How does a small protein grip a surface that mixes greasy side chains with exposed backbone and charged groups? Burying hydrophobic surface is generally favorable, but polar groups stripped of water need new partners. That is the problem posed by this site on a superfamily II DNA or RNA helicase from Desulfovibrionaceae.

The target sequence, possibly a single domain: MTNDKAFGNVIYSYTRAQAIADGVLIDVTAEAKAHGFKVPVAITDHLFNVYVDAPTGLEAEGQSTAGRLHDLLTLAMLAARTSKGTDRAYFKISFLMTPGKIETVEVIAHIGPGDHGEPVLTIMLPEDD

The starting minibinder, 63 residues long: MKLEDFVDDYYEITEEQLKEFIAALSKYGEVEYEEEEEDGERYYEIYVELEGRLYELRMKKIQ

Predicted starting complex, target first:
């Protein structure tokens, strides 16, 4: 009985706040605001760690994590603005992964309820959905 | 929820931010823009062609 608060604090499944605290979601709300997004925005750890975080050794190719994040948010904004009546938009983005190797991946921008029912946006790979 | 409800149809942008926006989109398609004035306000009208689709965006110029 005395541990109800500890278990009560985990009444729901894994929360978005816990996901951000654990690094499963990376909060990019401040950067997204500059791209016109009006809600909290996070990207999944898989999308961030594999693609958005610039691989070591690409600085001479002009690559940076900030620049790759900027490109992602620009394309996500375009996809979201042109969506009609959907909670998911799909877009493709290309990332330089090594000198001479570019990967093109499909990305999903999803609007849904956060921990308190507020609208939140998650940018993810299709396998993260 | 609808995605379009949670992104501004129009927002303010500096010329430097415009150049960054153009650079990002130009990796994927043709991008052109022009400056316009309407009701005493300055705007960028931006035209983006990606994979056979044409997008038209308007952003308020600030400075």
């Amino acid at each position: 009985m005395t541990n109800d608060k500890a278990f009560g604090n985990v009444i729901y499944s894994y929360t978005r706040a816990q996901a951000i605290a654990d690094g499963v979601l990376i909060d990019v709300t401040a950067e997204a605001k500059a791209h016109g997004f009006k809600v909290p925005v996070a990207i999944t750890d898989h999308l961030f760690n594999v693609y958005v975080d610039a691989p070591t050794g690409l600085e001479a190719e002009g690559q940076s994590t900030a620049g790759r994040l900027h490109d992602l948010l620009t394309l996500a904004m375009l996809a979201a603005r042109t969506s009609k009546g959907t909670d998911r938009a799909y877009f493709k983005i290309s990332f330089l992964m090594t000198p001479g190797k570019i990967e093109t991946v499909e990305v999903i921008a999803h609007i849904g309820p956060g921990d308190h029912g507020e609208p939140v946006l998650t940018i993810m790979l299709p396998e993260d959905d | 929820m609808k995605l379009e409800d949670f992104v501004d149809d129009y927002y303010e942008i500096t010329e430097e931010q415009l150049k960054e926006f153009i650079a990002a989109l130009s990796k994927y398609g043709e991008v052109e823009y022009e400056e316009e004035e309407e009701d005493g306000e300055r705007y960028y009208e931006i035209y983006v062609e990606l994979e056979g689709r044409l997008y038209e965006l308007r952003m308020k110029k600030i400075q």

Every structure and binding effect here is computed, not measured.

Initially, the binder's N-terminal loop runs past target residues G36, K38 and I111, its first helix lies against target T74 and L75, and its third strand meets target L78. Each candidate alters the parent sequence, meaning the best design so far. Substituted positions always belong to the binder.

## Candidate 1

How would you characterise the impact of D8→N and Y11→N on the bound state?

Prediction: It is essentially unaltered, and the parent sequence stays. N8 keeps the hydrogen bond to target G36, which needs only backbone atoms. N11 largely loses the tyrosine's contact with target H35 and G36, at no evident net cost.

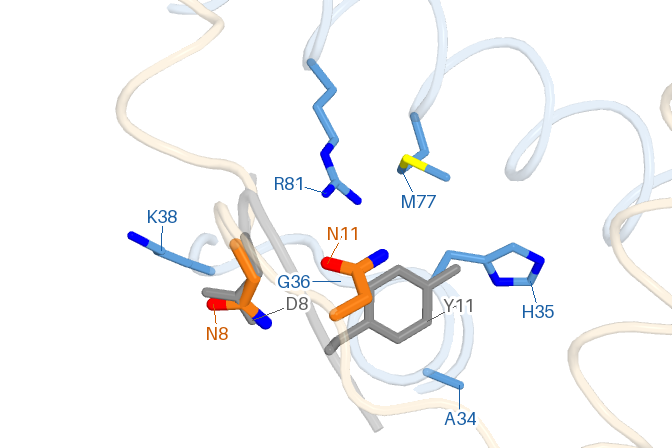
Y11→N and D8→N, with old side chains gray, new ones orange, and target residues including H35, G36 and K38 blue. Dashes in these pictures mark polar contacts in a single prediction; some don't hold up in repeat predictions, and the text doesn't count them.

## Candidate 2

Would the variant with L3→V and Y11→F bind more weakly than the parent sequence, or more strongly?

Prediction: More strongly, most likely, and both substitutions are carried forward. V3 touches less of the target than leucine but retains target A80, I111 and the backbone hydrogen bond to T86. F11 still covers target H35 and G36, while binder F21 trades target M77 for H35 and H70. The fit may improve, though neither substitution can claim the credit alone.

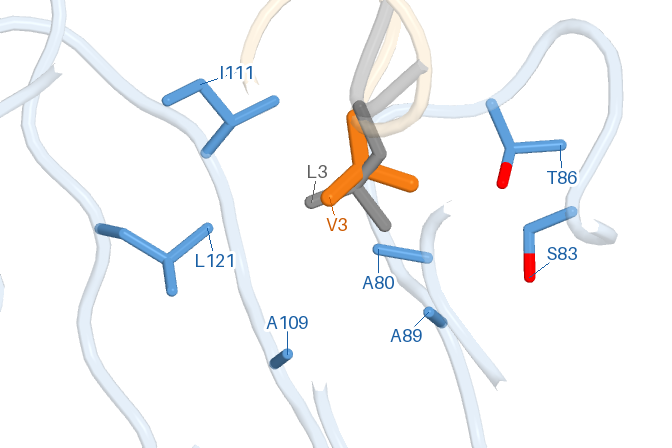
L3→V among target A80, T86 and I111.

## Candidate 3

Do L25→S and Y55→T bring about stronger binding?

Prediction: No; binding roughly matches the parent sequence, which is retained. In the helix, S25 all but lets go of target T74. On the third strand, T55 keeps target L78 and exchanges T82 for R81. Binder V7 and F21 now reach target M77, perhaps compensating.

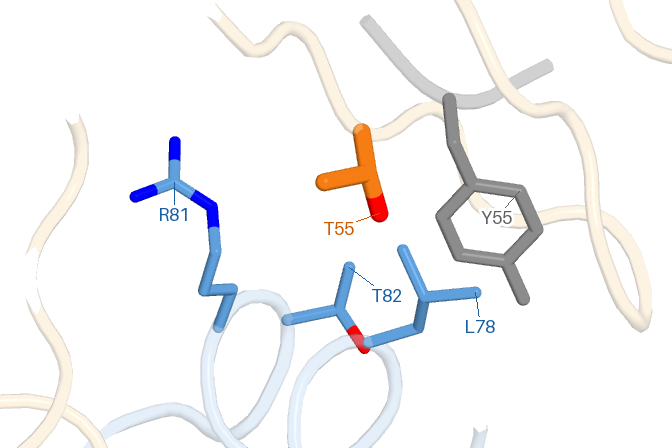
Y55→T beside target L78, R81 and T82.

## Candidate 4

Do E4→N and L25→K hurt binding?

Prediction: Yes, severely, and the pair is dropped. In the parent sequence, E4 hydrogen-bonds to the backbone of target G85 and L25 rests against target T74. The variant cannot be placed reliably, so its contacts are unknown. The cost of burying lysine's charge is one possible explanation.

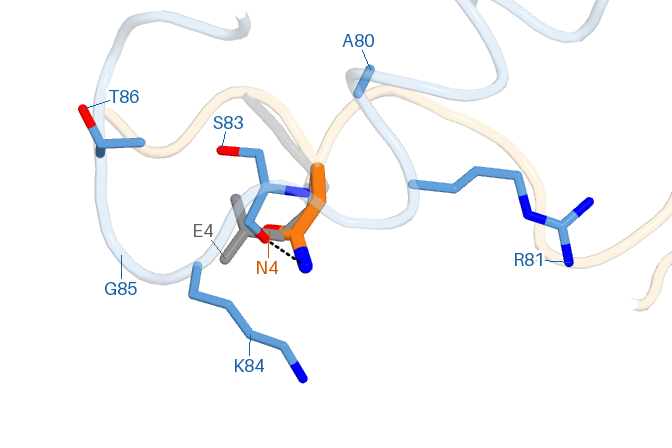
E4→N near target K84, G85 and T86.

## Candidate 5

What is the expected binding outcome of F6→I and Y55→F?

Prediction: Probably diminished binding, so neither is kept. I6 holds target V39 and I111 but swaps P119 for F37 and L121, and binder M1 loses target G112 and P113. F55 preserves the tyrosine's contacts, which suggests, without proving, that the trouble lies in the loop.

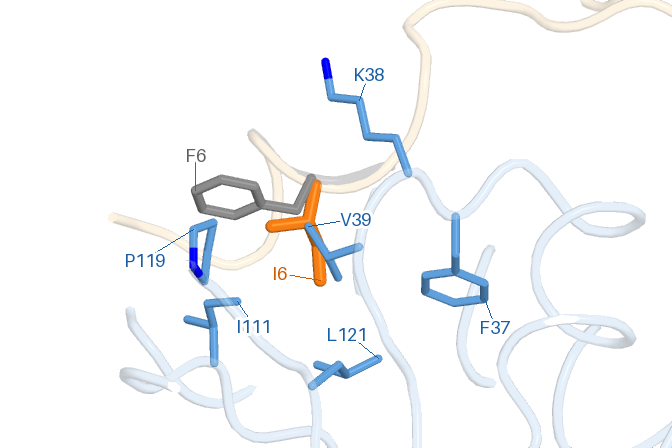
F6→I among target V39, I111, P119 and L121.

## Candidate 6

Is the variant with D9→L and Y28→F going to bind the target worse?

Prediction: No, about equally, and the parent sequence stands. Lacking a hydroxyl, F28 loses the hydrogen bond to the backbone of target S94, but its ring stays against L75 and I93. L9 gains a backbone hydrogen bond to target R81. These changes may cancel, or both may be minor.

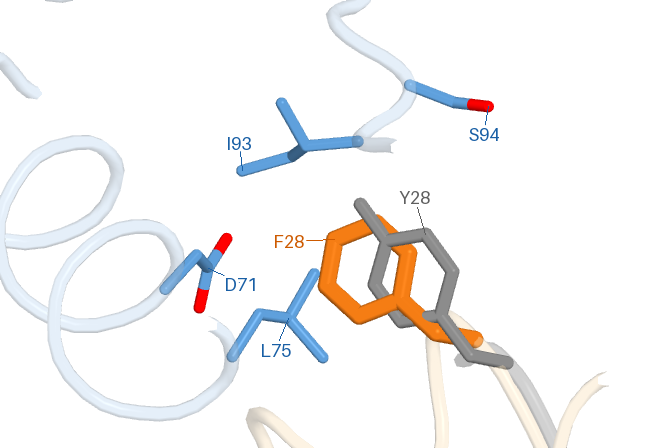
Y28→F beside target D71, L75, I93 and S94.

## Candidate 7

What do F6→D and L57→A do to the bound state?

Prediction: It is greatly destabilised, and both are discarded. F6 had nestled against target V39, I111 and P119, and L57 against target M77, L78 and R81. No dependable arrangement emerges for the variant. A carboxylate facing hydrocarbon and a shortened strand side chain plausibly undermine separate hydrophobic patches.

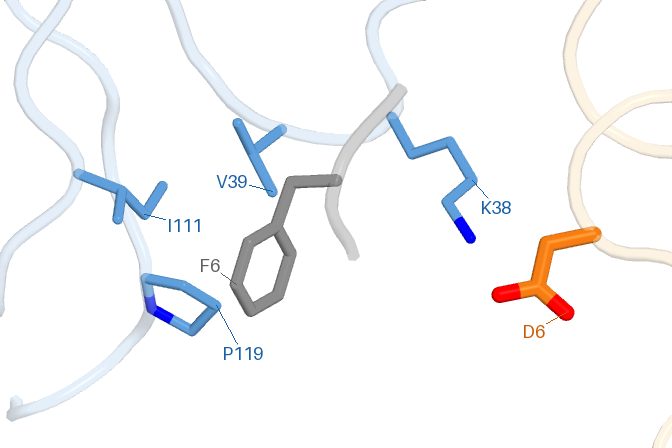
F6→D, overlaid on the parent sequence's pose, near target V39, I111 and P119.

## Candidate 8

Would K2→R with A24→V make binding weaker or stronger?

Prediction: Stronger, most likely, and this becomes the parent sequence. R2 touches target G85 as lysine did, and V24 keeps alanine's partners, target D71 and T74. Binder R58 gains a backbone hydrogen bond to target R81. Valine may fill its space better, but the contacts offer little explanation.

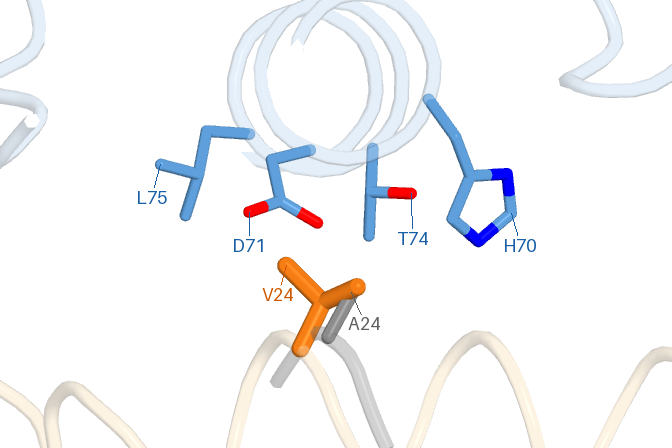
A24→V beside target D71, T74 and L75.

## Candidate 9

Does stronger binding follow from R2→S and K27→R?

Prediction: Yes, binding strengthens, and both are adopted. S2 only grazes target G85, while R27 preserves the salt bridge to target D71. Elsewhere, binder E4 gains contact with target K84, and binder R53 no longer sits near that like charge, although binder D8 loses a salt bridge to target K38. Reduced repulsion may contribute.

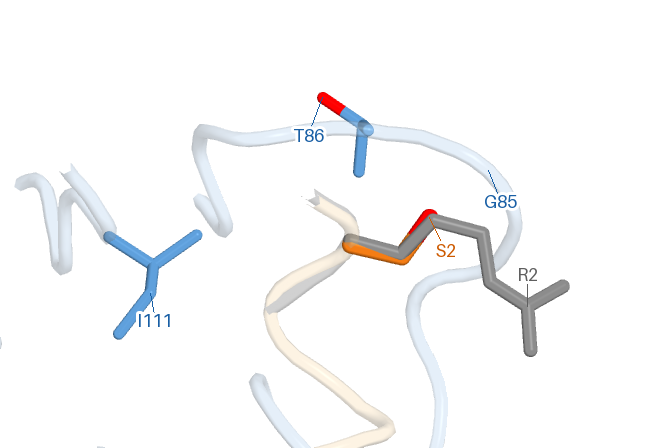
R2→S near target G85, T86 and I111.

## Candidate 10

Does binding suffer with F21→N and Y55→N?

Prediction: Yes, badly, so the parent sequence stays. N21 replaces the ring's contacts with target H35 and T74 with a hydrogen bond to the H35 backbone. N55 keeps target L78 but loses T82. The new polar bond apparently cannot repay the removal of both aromatic surfaces.

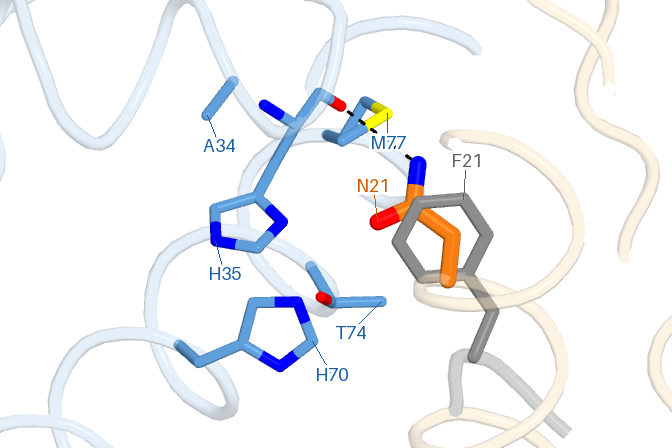
F21→N among target H35, H70, T74 and M77.

## Candidate 11

What should we expect from S2→L and D8→N?

Prediction: Probably diminished binding, and neither is retained. L2 settles against target G85 and T86, and N8 adds a hydrogen bond to the backbone of target G36. These gains do not explain the decline. Since D8→N was tolerated in candidate 1, suspicion leans toward the leucine.

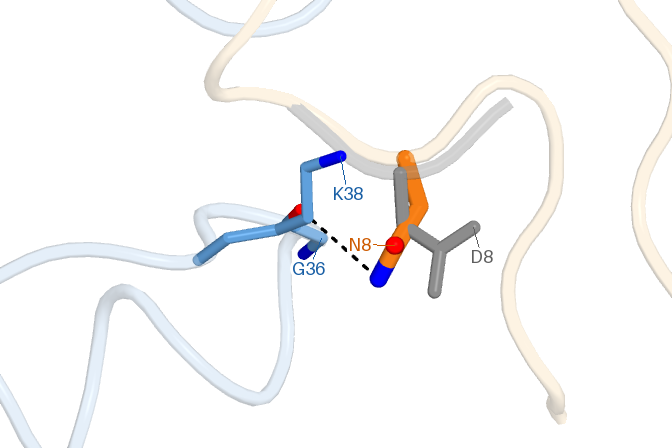
D8→N beside target G36 and K38.

## Candidate 12

Will the variant carrying V7→F and L25→F bind worse?

Prediction: No, better, and both join the parent sequence. F7 keeps valine's partners, target F37 and R81, and also covers G36, M77 and A80. F25 extends from target T74 to L78, while binder V24 and L50 pick up target L75 and L78 respectively. Together, the rings probably bury more of the target helix's hydrophobic face.

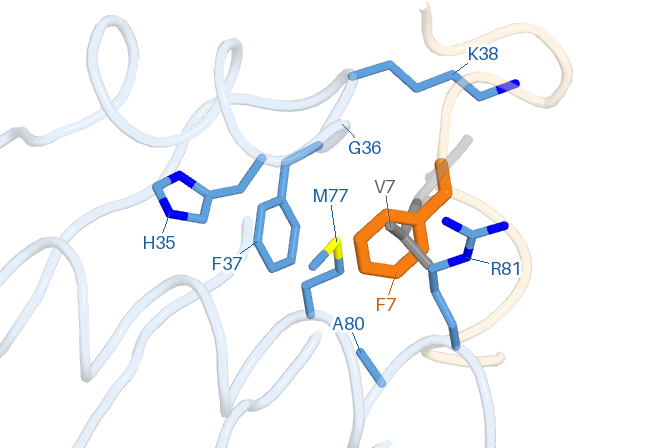
V7→F among target F37, M77, A80 and R81.

## Candidate 13

How do D8→E and E51→W affect the bound state?

Prediction: It is strongly destabilised, and the pair is rejected. Where E51 hardly reached the target, W51 lies against target L75, L78, A79 and F91. However, E8 loses the backbone bond to target G36, and binder E4 its bond to target G85. The added hydrophobic contact seems unable to offset a disturbed N-terminal loop.

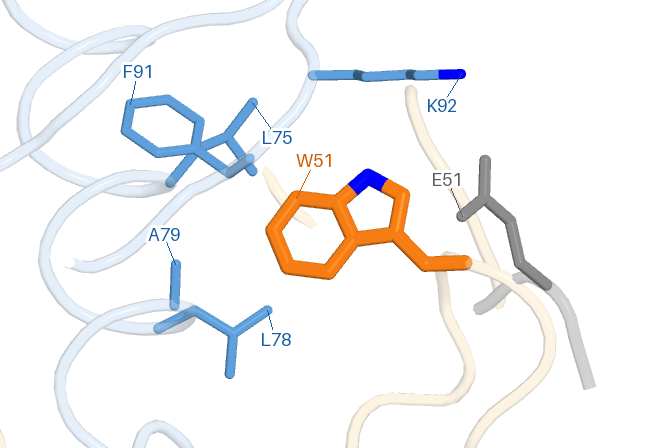
E51→W near target L75, L78, A79 and F91.

## Candidate 14

Would the variant with F11→Y and R58→P hold the target more weakly or more strongly?

Prediction: Far more weakly, most likely, so neither is kept. Y11 hydrogen-bonds to the backbone of target A34, and P58 retains the backbone bond to target R81. Binder D8 loses its backbone pairing with target G36, despite gaining a salt bridge to K38. Proline, which lacks an amide hydrogen, may also strain the binder's sheet.

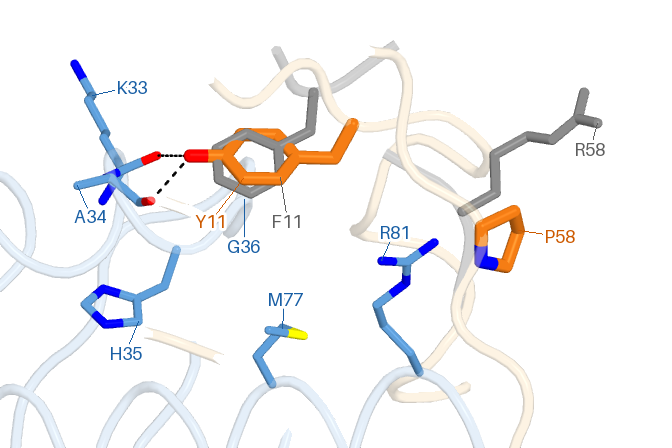
F11→Y and R58→P with target A34, H35, G36 and R81.

## Candidate 15

Do F21→L and Y28→L yield stronger binding than the parent sequence?

Prediction: No, binding weakens sharply, and both are dropped. F21 had spanned target H35, H70, T74 and M77, while Y28 met target L75, I93 and S94. The variant's position on the target is uncertain. Leucine is hydrophobic too, so ring size or shape may matter at one or both sites.

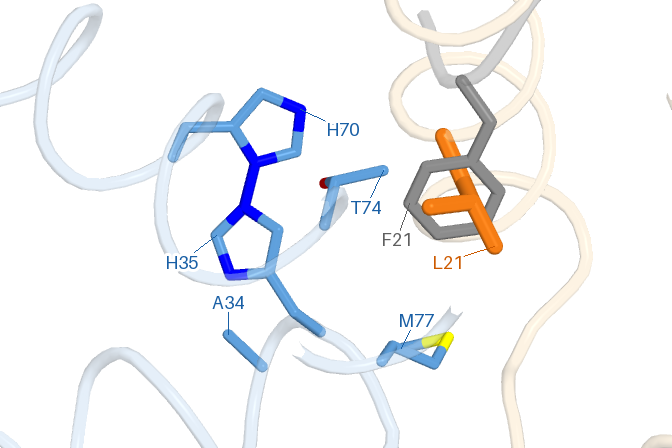
F21→L with target H35, H70, T74 and M77.

## Candidate 16

Are V48→L and Y55→T harmful to binding?

Prediction: Yes, very, and the parent sequence stands. L48 comes into fuller contact with target L78, while binder T55 and L50 lose it. Y55→T was tolerated in candidate 3, alongside a small residue at position 25, so crowding among binder L48, F25 and their neighbours is a possible cause.

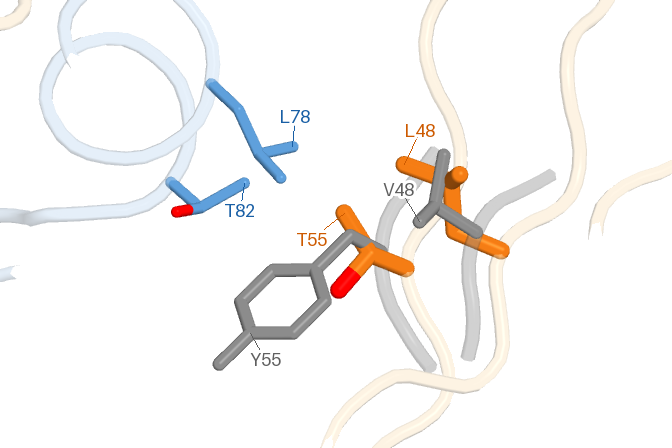
Y55→T and V48→L beside target L78 and T82.

## Candidate 17

What binding outcome is expected from E4→W and F21→Q?

Prediction: Probably much diminished binding, so both are set aside. W4 abandons the hydrogen bond to target G85 and moves onto T86, D87 and I111, while binder M1 loses target I111, G112 and P113. Q21 bonds to the backbone of target H35 but gives up H70 and M77. Either the rearranged terminus or the missing ring could be responsible.

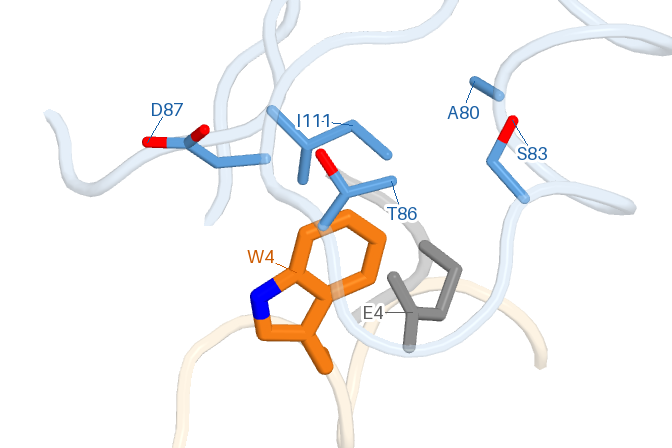
E4→W, with the old binder overlaid on the new pose, near target T86, D87 and I111.

## Candidate 18

Is binding going to be worse with S2→V and F25→M?

Prediction: Yes, far worse, and neither is carried forward. V2 gains closer contact with target G85 and T86, and M25 adds target L75 to T74 and L78. Yet binder F6 and D8 lose their backbone bonds to target K38 and G36, suggesting that the loop's alignment outweighs these extra contacts.

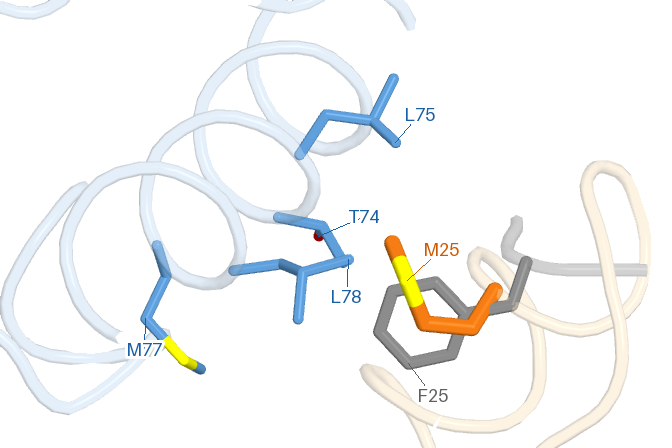
F25→M beside target T74, L75 and L78.

## What the target asks of a binder

The best design is candidate 12, predicted to bind far better than the start. It carries K2→S (by way of arginine), L3→V, V7→F, Y11→F, A24→V, L25→F and K27→R.

Its sequence: MSVEDFFDDYFEITEEQLKEFIAVFSRYGEVEYEEEEEDGERYYEIYVELEGRLYELRMKKIQ

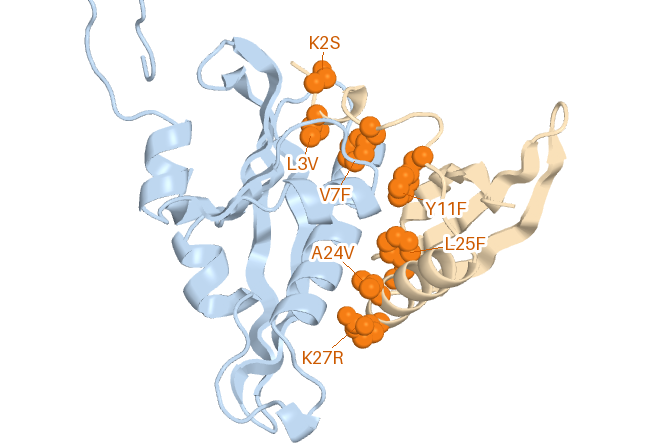
The final complex, with the target pale blue, the binder pale orange, and side chains that differ from the start as orange spheres.

The predictions favor a binder loop held by backbone hydrogen bonds, from V3, F6 and D8 to target T86, K38 and G36 respectively. Around these bonds, they favor hydrophobic side chains: M1, a compact V3 and an aromatic F6 against target I111, with phenylalanines at binder positions 7 and 11.

On the binder's helix, they favor rings at 21, 25 and 28, valine at 24, and a positive residue at 27 opposite target D71. Binder L50, Y55 and L57 complete the cover over target L78.

Because substitutions came in pairs, these individual preferences remain inferences. With that caution, the predictions argue against removing the rings at binder positions 6 and 21, and against a greasy residue at 2, lysine at 25 or proline at 58. Above all, they disfavor new contacts gained at the expense of the loop's backbone pairing with the target.